Side-chain substitutions in a minibinder against the bacteriophage T5 Orf172 DNA-binding domain-containing protein

Target sequence: MVGKITGNKNKVSCLCKVCGYKWRTTPQKLKEGSGCSKCAKKGFLSYERGKLYIMVDDLEVPTLMKVGVSVKENERRNRILSSAHKAGVTIPDLHIVKTLEGPTQNIYELEGAIHKTLNNYKINFPVKFDGSCEFFYYRPEVFNMVEDKYKEIIKAA

Starting binder, 64 residues: MKRKRKKLYRRYKRRLLKLFEKYEDNQREVVFFIFKIYEILKKYPFSDLPEKEFEKFKKKIESQ

This is the structural model for those sequences.
């Protein structure tokens, strides 16, 4: 952490060494694992095209799902699963069951809209791991909703 | 996971999803119990323990 203490509820200024994004947060939020909110998104947006993905924990009897963005979704799945297991969250597997490809800015905006719509179904894990804030109770109607919003965004482009 | 153990796990998941749909205030607890039953089935898949733990959890949910 390279921040300066500015004295507003002991918030400090933080600089991401990877992307250069600056933000202010409390030391407690840093201890809780609050990192640069721009790093993953800036990395994704540096590509011209990317994918929105939907993962489920099981193909036959799904109970949870994850909605996210990536240009390398299989690598992303493996990192999420490994991180969850290391944190003690025993997700047996994750399967990519849908991908929607497009310009990264459009895909990024689509992800945000979907997450907002799904906020009431968000799973709050007791520990943090890679992607832990973007899991939802499984809802099969999400697949049609995501496709409809994708078509709207692509047509408006 | 062995094929037989995976089928048993899915059977418990289906039973737990019925509780999930019926008891909206306990949906988070049901999902976390699905993780717990998976861990029990890894170690003791063909014992009485998974069913005993399931019935204990079911009674807890039904009493709330």
């Amino acid at each position: 952490m390279v921040g300066k203490i500015t004295g507003n509820k002991n918030k400090v200024s933080c600089l991401c060494k990877v992307c250069g994004y600056k933000w202010r947060t409390t030391p407690q939020k840093l201890k809780e694992g609050s990192g640069c909110s721009k790093c993953a998104k800036k990395g994704f947006l540096s590509y011209e095209r990317g994918k929105l993905y939907i993962m489920v924990d099981d193909l036959e009897v799904p109970t949870l799902m994850k909605v996210g963005v990536s240009v390398k979704e299989n690598e992303r799945r493996n990192r999420i699963l490994s991180s969850a297991h290391k944190a003690g969250v025993t997700i047996p597997d994750l399967h990519i069951v849908k991908t929607l490809e497009g310009p990264t800015q459009n895909i990024y905006e689509l992800e945000g809209a979907i997450h907002k719509t799904l906020n009431n179904y968000k799973i709050n894990f007791p520990v943090k791991f890679d992607g832990s804030c973007e899991f939802f109770y499984y809802r099969p109607e999400v697949f049609n909703m995501v496709e409809d919003k994708y078509k709207e965004i692509i047509k408006a482009a | 996971m062995k094929r037989k153990r995976k089928k048993l796990y899915r059977r418990y998941k289906r039973r737990l999803l019925k509780l999930f749909e019926k008891y909206e205030d306990n949906q988070r607890e049901v999902v976390f119990f699905i993780f717990k039953i998976y861990e029990i089935l890894k170690k003791y898949p063909f014992s009485d323990l998974p069913e005993k733990e399931f019935e204990k959890f079911k009674k807890k949910i039904e009493s709330q």

The site on this Orf172 domain protein consists mostly of loops. One carries the acidic D57, D58 and E60 beside V61 and T63, another runs from V89 to P92, and a third presents I123, N124, F125 and P126. Strands contribute L64 and Y137.

Helix 1 of the starting binder faces the acidic loop with R10, K13 and R14, while helix 2 lays mostly nonpolar side chains across the rest of the site. All structures and binding effects here are computed predictions, with no experimental measurement behind them. Every substitution is in the binder, and each design is made from and compared with the current lead, the best design so far.

Design 1. R28I/Y38W changes two helix 2 residues: R28 hydrogen-bonds to the backbone of target N124, and Y38 rests on target T90 and P92. The design ranks far worse than the start, which remains the current lead. No reliable binding pose emerges. Either the loss of a hydrogen-bonding side chain or the larger ring could be responsible.

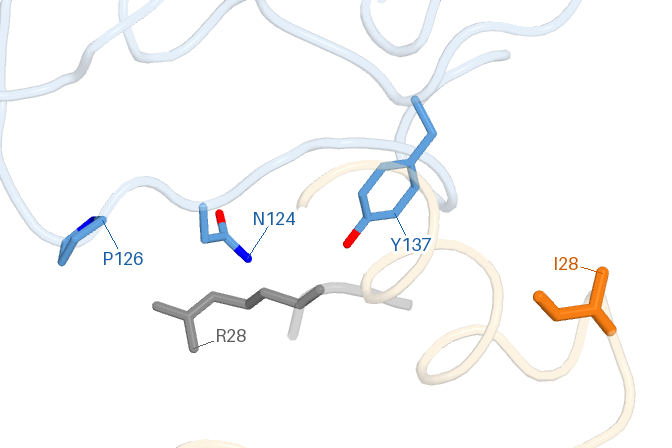
R28I overlaid on the earlier pose near target N124, P126 and Y137, with the old side chain gray, the new one orange and target residues blue. These views use one predicted model apiece and draw its polar contacts as dashes; the text goes by what most predictions agree on, which may be fewer bonds.

Design 2. Q27R/R28N replaces Q27, which only grazes target Y137, and R28, the partner of target N124. Predicted affinity increases, and this becomes the current lead. N28 keeps the backbone hydrogen bond, while R27 bonds to the backbone of target N120 and lies against Y121, I123 and Y137. Binder V31 and F32 also gain contact with I123. Helix 2 may sit more snugly, though neither substitution can be credited alone.

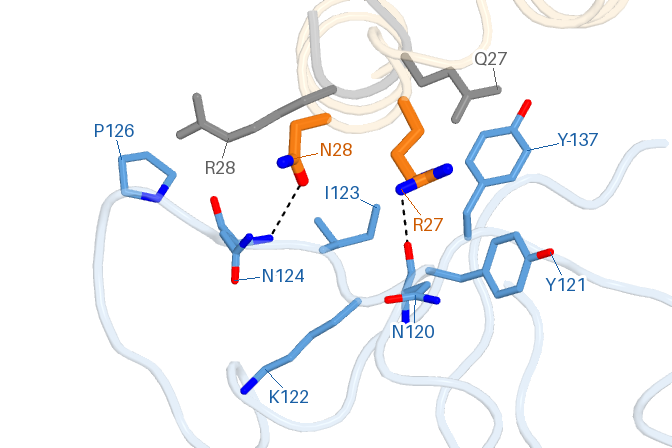
Q27R/R28N beside target N120 through N124, P126 and Y137.

Design 3. R27K/V31P alters that new arginine and V31, which touches target I123 and Y137. Predicted affinity decreases sharply, and the pair is dropped. The binder cannot be placed with confidence. Proline lacks the backbone NH that a helix needs, so distortion of helix 2 is plausible, although the lysine may contribute.

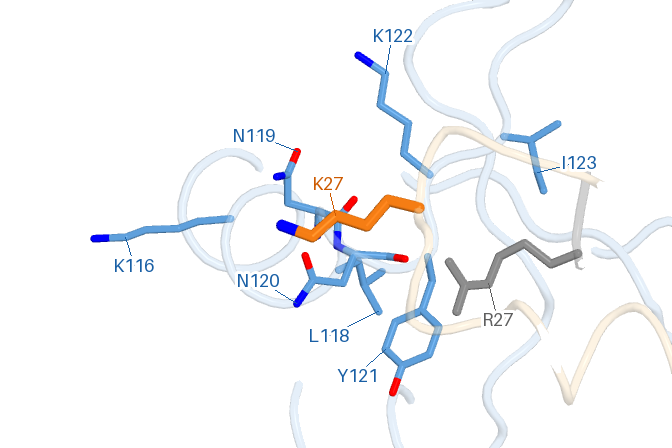
R27K superimposed on the earlier pose, near target N120, Y121 and I123.

Design 4. F32Y adds a hydroxyl to a helix 2 ring that meets target I123, F125 and P126. It ranks worse and is not kept. Y32 retains F125 and P126 but loses I123, and binder R27 loses target N120 and Y121. A polar tip on a large ring may suit this nonpolar patch poorly.

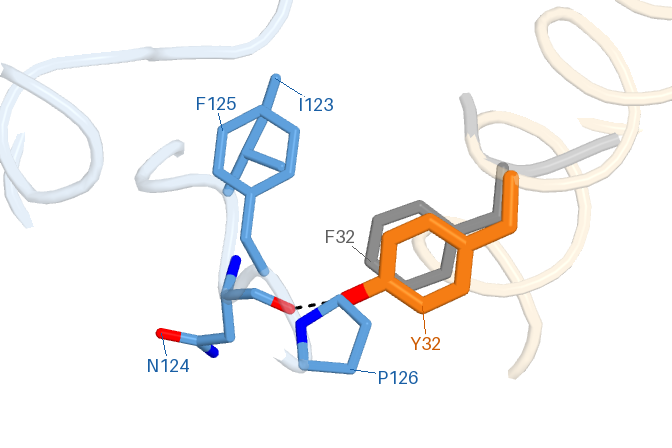
F32Y with target I123, N124, F125 and P126.

Design 5. N28Y/F35T replaces the asparagine bonded to target N124 and a helix 2 ring surrounded by target L64, V89 through P92, and F125. The pair is predicted to weaken binding greatly and is discarded. There is no trustworthy pose to inspect. Tyrosine may crowd the N124 loop, or threonine may be too small and polar for its surroundings.

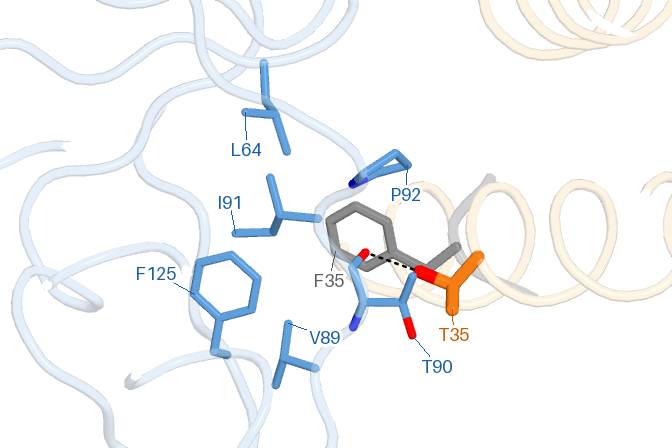
F35T among target L64, V89 through P92, and F125.

Design 6. K13L/E39H changes both interface helices. K13 forms a salt bridge with target D57 and a hydrogen bond to the V61 backbone, while E39 hydrogen-bonds to target T90. The result ranks far worse, so the current lead stands. Its pose is uncertain, but leucine can make neither of lysine's polar interactions, a likely cost that cannot be separated from that of E39H.

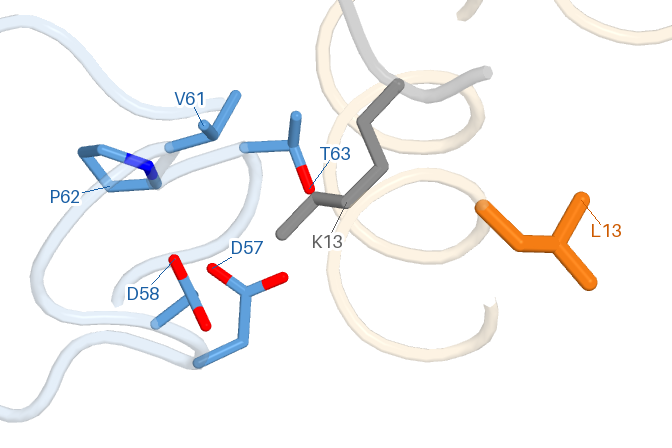
K13L laid over the earlier pose, near target D57, D58, V61 and T63.

Design 7. R10E reverses the charge of a helix 1 residue that forms salt bridges with target D58 and E60. Predicted affinity decreases steeply, and R10 stays. No convincing complex is found. This single substitution points to charge complementarity, since glutamate would probably be repelled by the carboxylates that attract arginine.

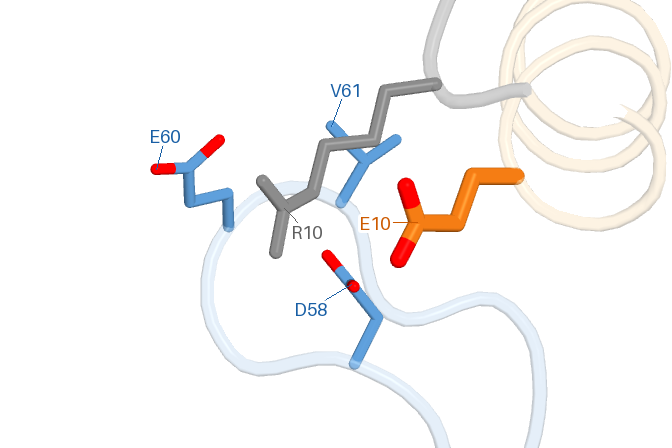
R10E facing target D58, E60 and V61.

Design 8. F20Y modifies the helix 1 ring that leans on target Y137. The design ranks worse and is set aside. Y20 still touches Y137, and binder N28 gains hydrogen bonds to it, but R27 loses target N120 and Y121, and F32 loses target I123. The hydroxyl may shift local packing, though these contacts do not settle the cause.

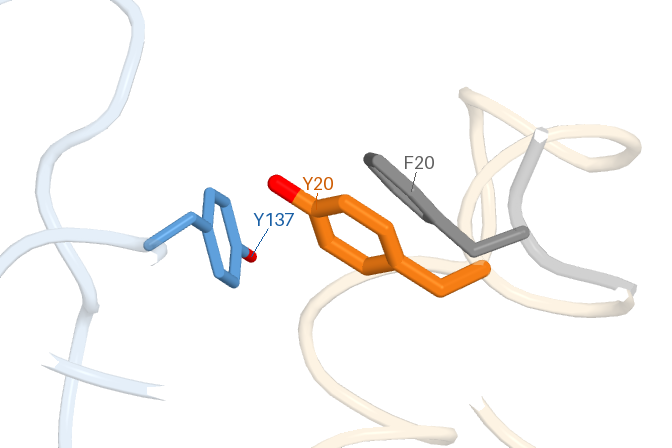
F20Y next to target Y137.

Design 9. F32L puts a smaller, aliphatic side chain in place of the ring on target I123, F125 and P126. It is predicted to strengthen binding and joins the current lead. L32 contacts F125 and P126, and the binder's N28 backbone gains a hydrogen bond to target Y137. R27 again loses N120 and Y121, so that loss alone hardly explains designs 4 and 8, and binder F35 loses target V89. Leucine may simply fit this loop more comfortably than either aromatic residue.

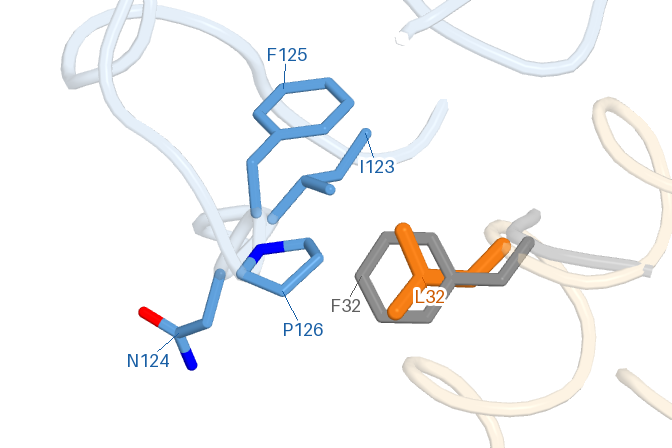
F32L against target I123 through P126.

Design 10. E21D/K56E changes residues in helices 1 and 3 that have no lasting contact with the target. The ranking is essentially unchanged, and neither is adopted. The new residues also make no steady contact, which probably explains why even a charge reversal is tolerated.

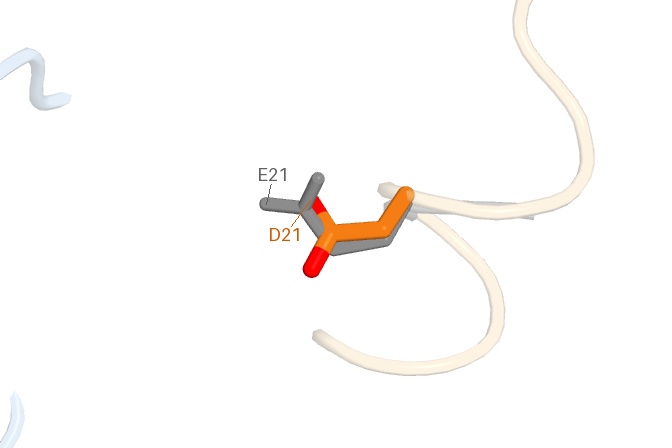
E21D, with no target residue near enough to show.

Design 11. L17S/I34R replaces two nonpolar residues, one from each interface helix, that converge on target T63. This design ranks far worse and goes no further. Its placement is unresolved. Serine may remove needed packing, and arginine may force a charge into a confined space.

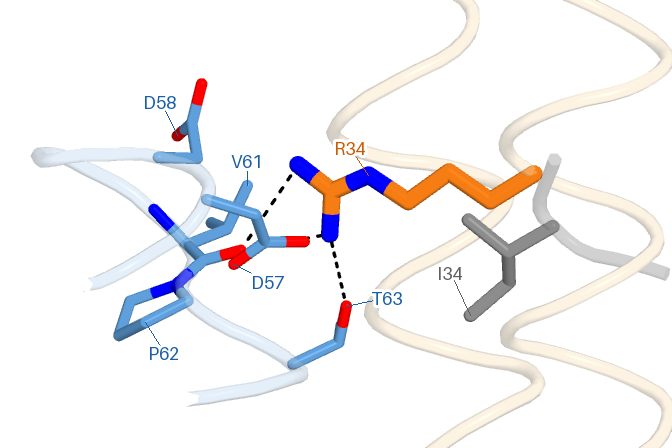
I34R near target D57, D58 and V61 through T63.

Design 12. R27Q/N28Q revisits helix 2, where R27 now touches target Y137 close to the like-charged R139, and N28 bonds to target N124 and Y137. Predicted affinity holds about level, leaving the current lead in place. Q27 keeps Y137 without the charge conflict, and Q28 adds hydrogen bonds to the target's K122 backbone and Y137. The extra bonds bring no evident benefit, perhaps because they only replace bonds to water.

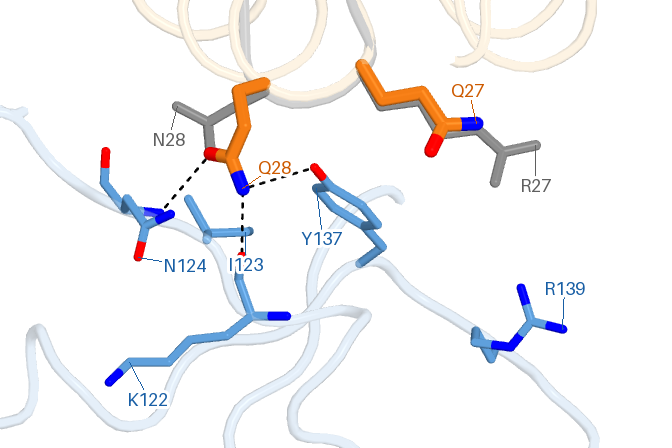
R27Q/N28Q with target K122, N124, Y137 and R139.

Design 13. L32F/L49P restores the ring where L32 meets target F125 and P126, and changes a helix 3 leucine with no stable target contact. It ranks far worse, and both leucines stay. F32 touches the same partners, P49 makes no steady contact, and little shifts elsewhere. Undoing design 9 probably explains some of the drop, and proline may add to it by disturbing helix 3.

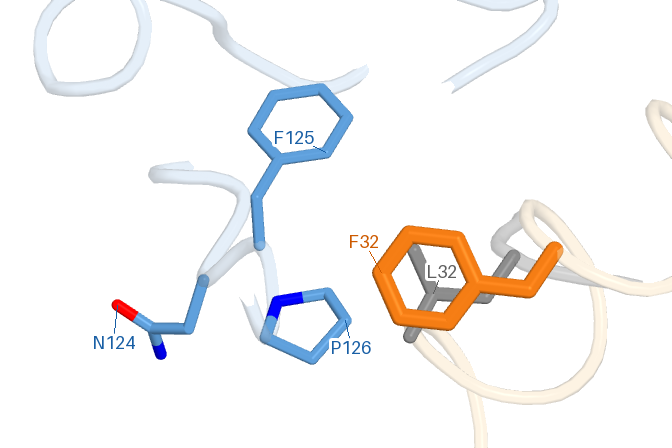
L32F beside target N124, F125 and P126.

Design 14. V31I/F35L enlarges the valine on target I123 and Y137 and shrinks the phenylalanine now on target L64, I91 and P92. Predicted affinity increases, making this the current lead. I31 keeps both partners, whereas L35 only brushes L64, V89, T90, P92 and F125. The contacts do not explain the gain. Isoleucine may fill its space better, or removing the ring may let helix 2 settle.

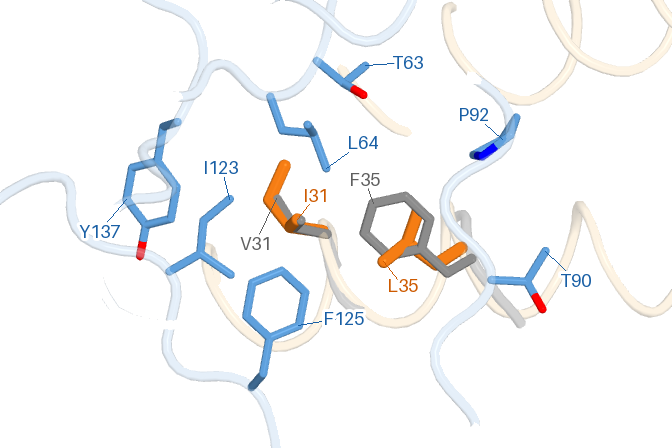
V31I/F35L among target L64, T90, P92, I123, F125 and Y137.

Design 15. F20G removes the helix 1 side chain resting on target Y137. The design ranks about the same, so F20 is retained. G20 has no steady target contact, while binder L35 picks up target I91. The ring appears dispensable in this background, even though adding a hydroxyl to it was unfavorable earlier.

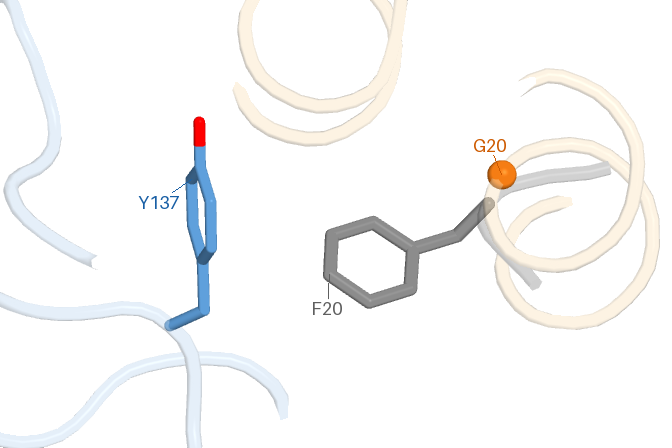
F20G near target Y137.

Design 16. E21D, now alone, shortens a helix 1 side chain with no persistent target contact. Predicted binding scarcely changes, and the current lead stays. D21 likewise finds no partner, consistent with a position outside the interface.

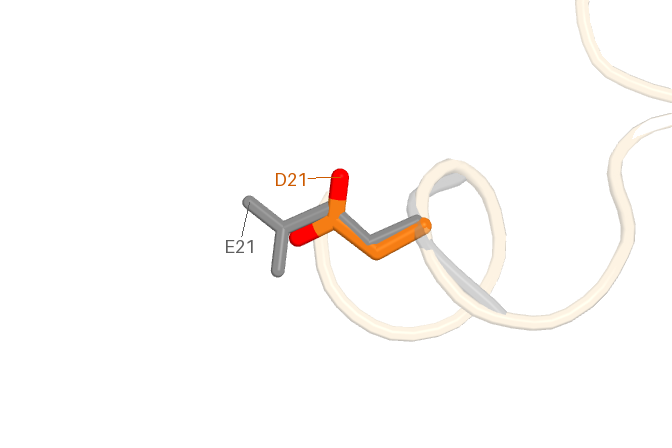
E21D, too far from the target for any of its residues to be drawn.

Design 17. K7Q/K13A removes two helix 1 lysines. K7 has no regular partner, while K13 pairs with target D57, bonds to the V61 backbone and touches T63. Binding is predicted to weaken greatly, and both lysines are kept. No dependable pose results. K13A is the likelier cause, since alanine cannot supply those polar interactions.

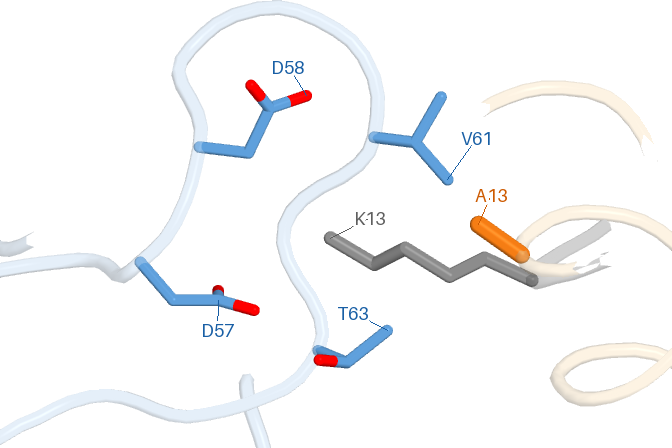
K13A overlaid on the earlier pose beside target D57, D58, V61 and T63.

Design 18. F20H/I31V changes two residues that touch target Y137, with I31 also meeting I123. The pair ranks worse and is not carried forward. Both new residues keep those partners. Binder L17 gains Y137, and R27 regains target N120 and Y121 while leaving R139, so the contacts offer no clear explanation. Reduced nonpolar bulk at position 31 or a polar ring at position 20 could be the cost.

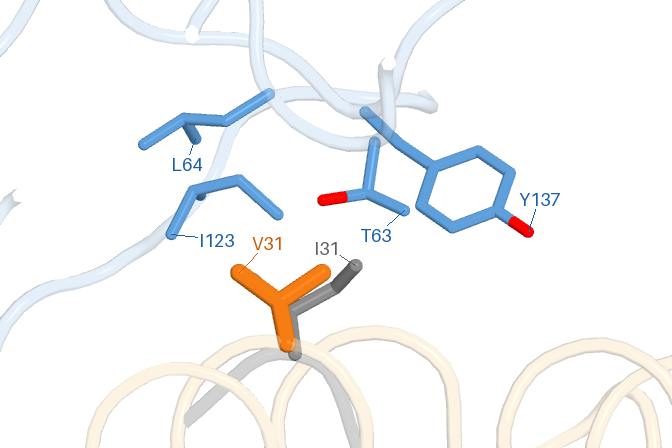
I31V with target T63, L64, I123 and Y137.

Design 19. K6M/K7Q neutralizes two helix 1 lysines, of which K6 lightly touches target D58 and K7 has no steady contact. Predicted affinity is about the same, and the current lead is retained. M6 and Q7 stay similarly peripheral. Binder K13 gains a salt bridge to D58 as R14 loses its own to target E60, possibly an even trade. The tolerance of K7Q here further implicates K13A in design 17.

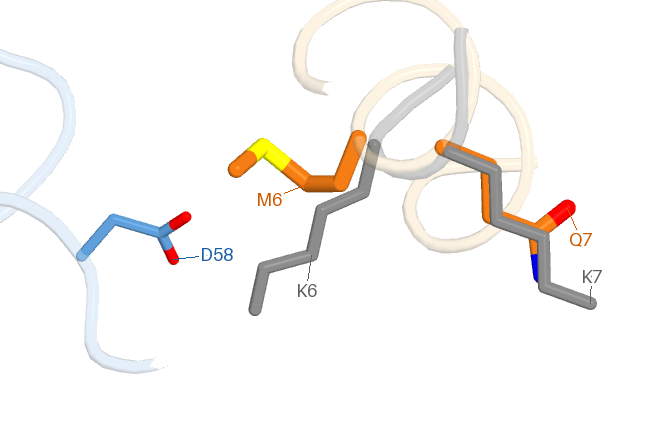
K6M/K7Q near target D58.

The best design overall is design 14, which carries Q27R/R28N/V31I/F32L/F35L. It ranks far better than the start and has a confidently predicted interface.

Final sequence: MKRKRKKLYRRYKRRLLKLFEKYEDNRNEVILFILKIYEILKKYPFSDLPEKEFEKFKKKIESQ

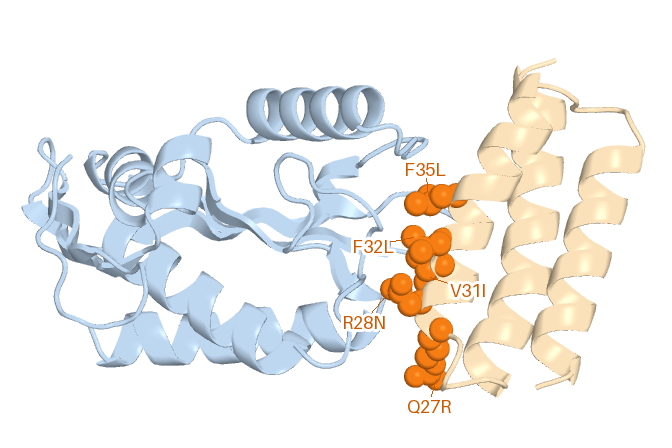
The whole final complex, with the target pale blue, the binder pale orange and side chains that differ from the start as orange spheres.

The predictions favor positive charge aimed directly at the target's acidic loop: binder R10 against D58 and E60, and K13 against D57 and the V61 backbone. R14 also pairs with E60, although that bridge seems less critical. Binder positions 6, 7, 21 and 56 tolerate the changes tried.

On helix 2, the predictions favor medium-sized aliphatic residues. The clearest case is L32 on target F125 and P126, while I31, on I123 and Y137, is supported together with L35. A neutral amide at binder position 28 suits the target's N124 backbone, and arginine at 27 appears optional. Binder L17 and I34 on target T63, and Y38 and E39 on the T90 loop, seem worth preserving, though they were changed only in pairs.

The predictions argue against an acidic residue at binder position 10 and tyrosine at 20 or 32. Paired substitutions also suggest avoiding the loss of K13, proline within the helices, and polar or charged residues at 17, 34 and 35.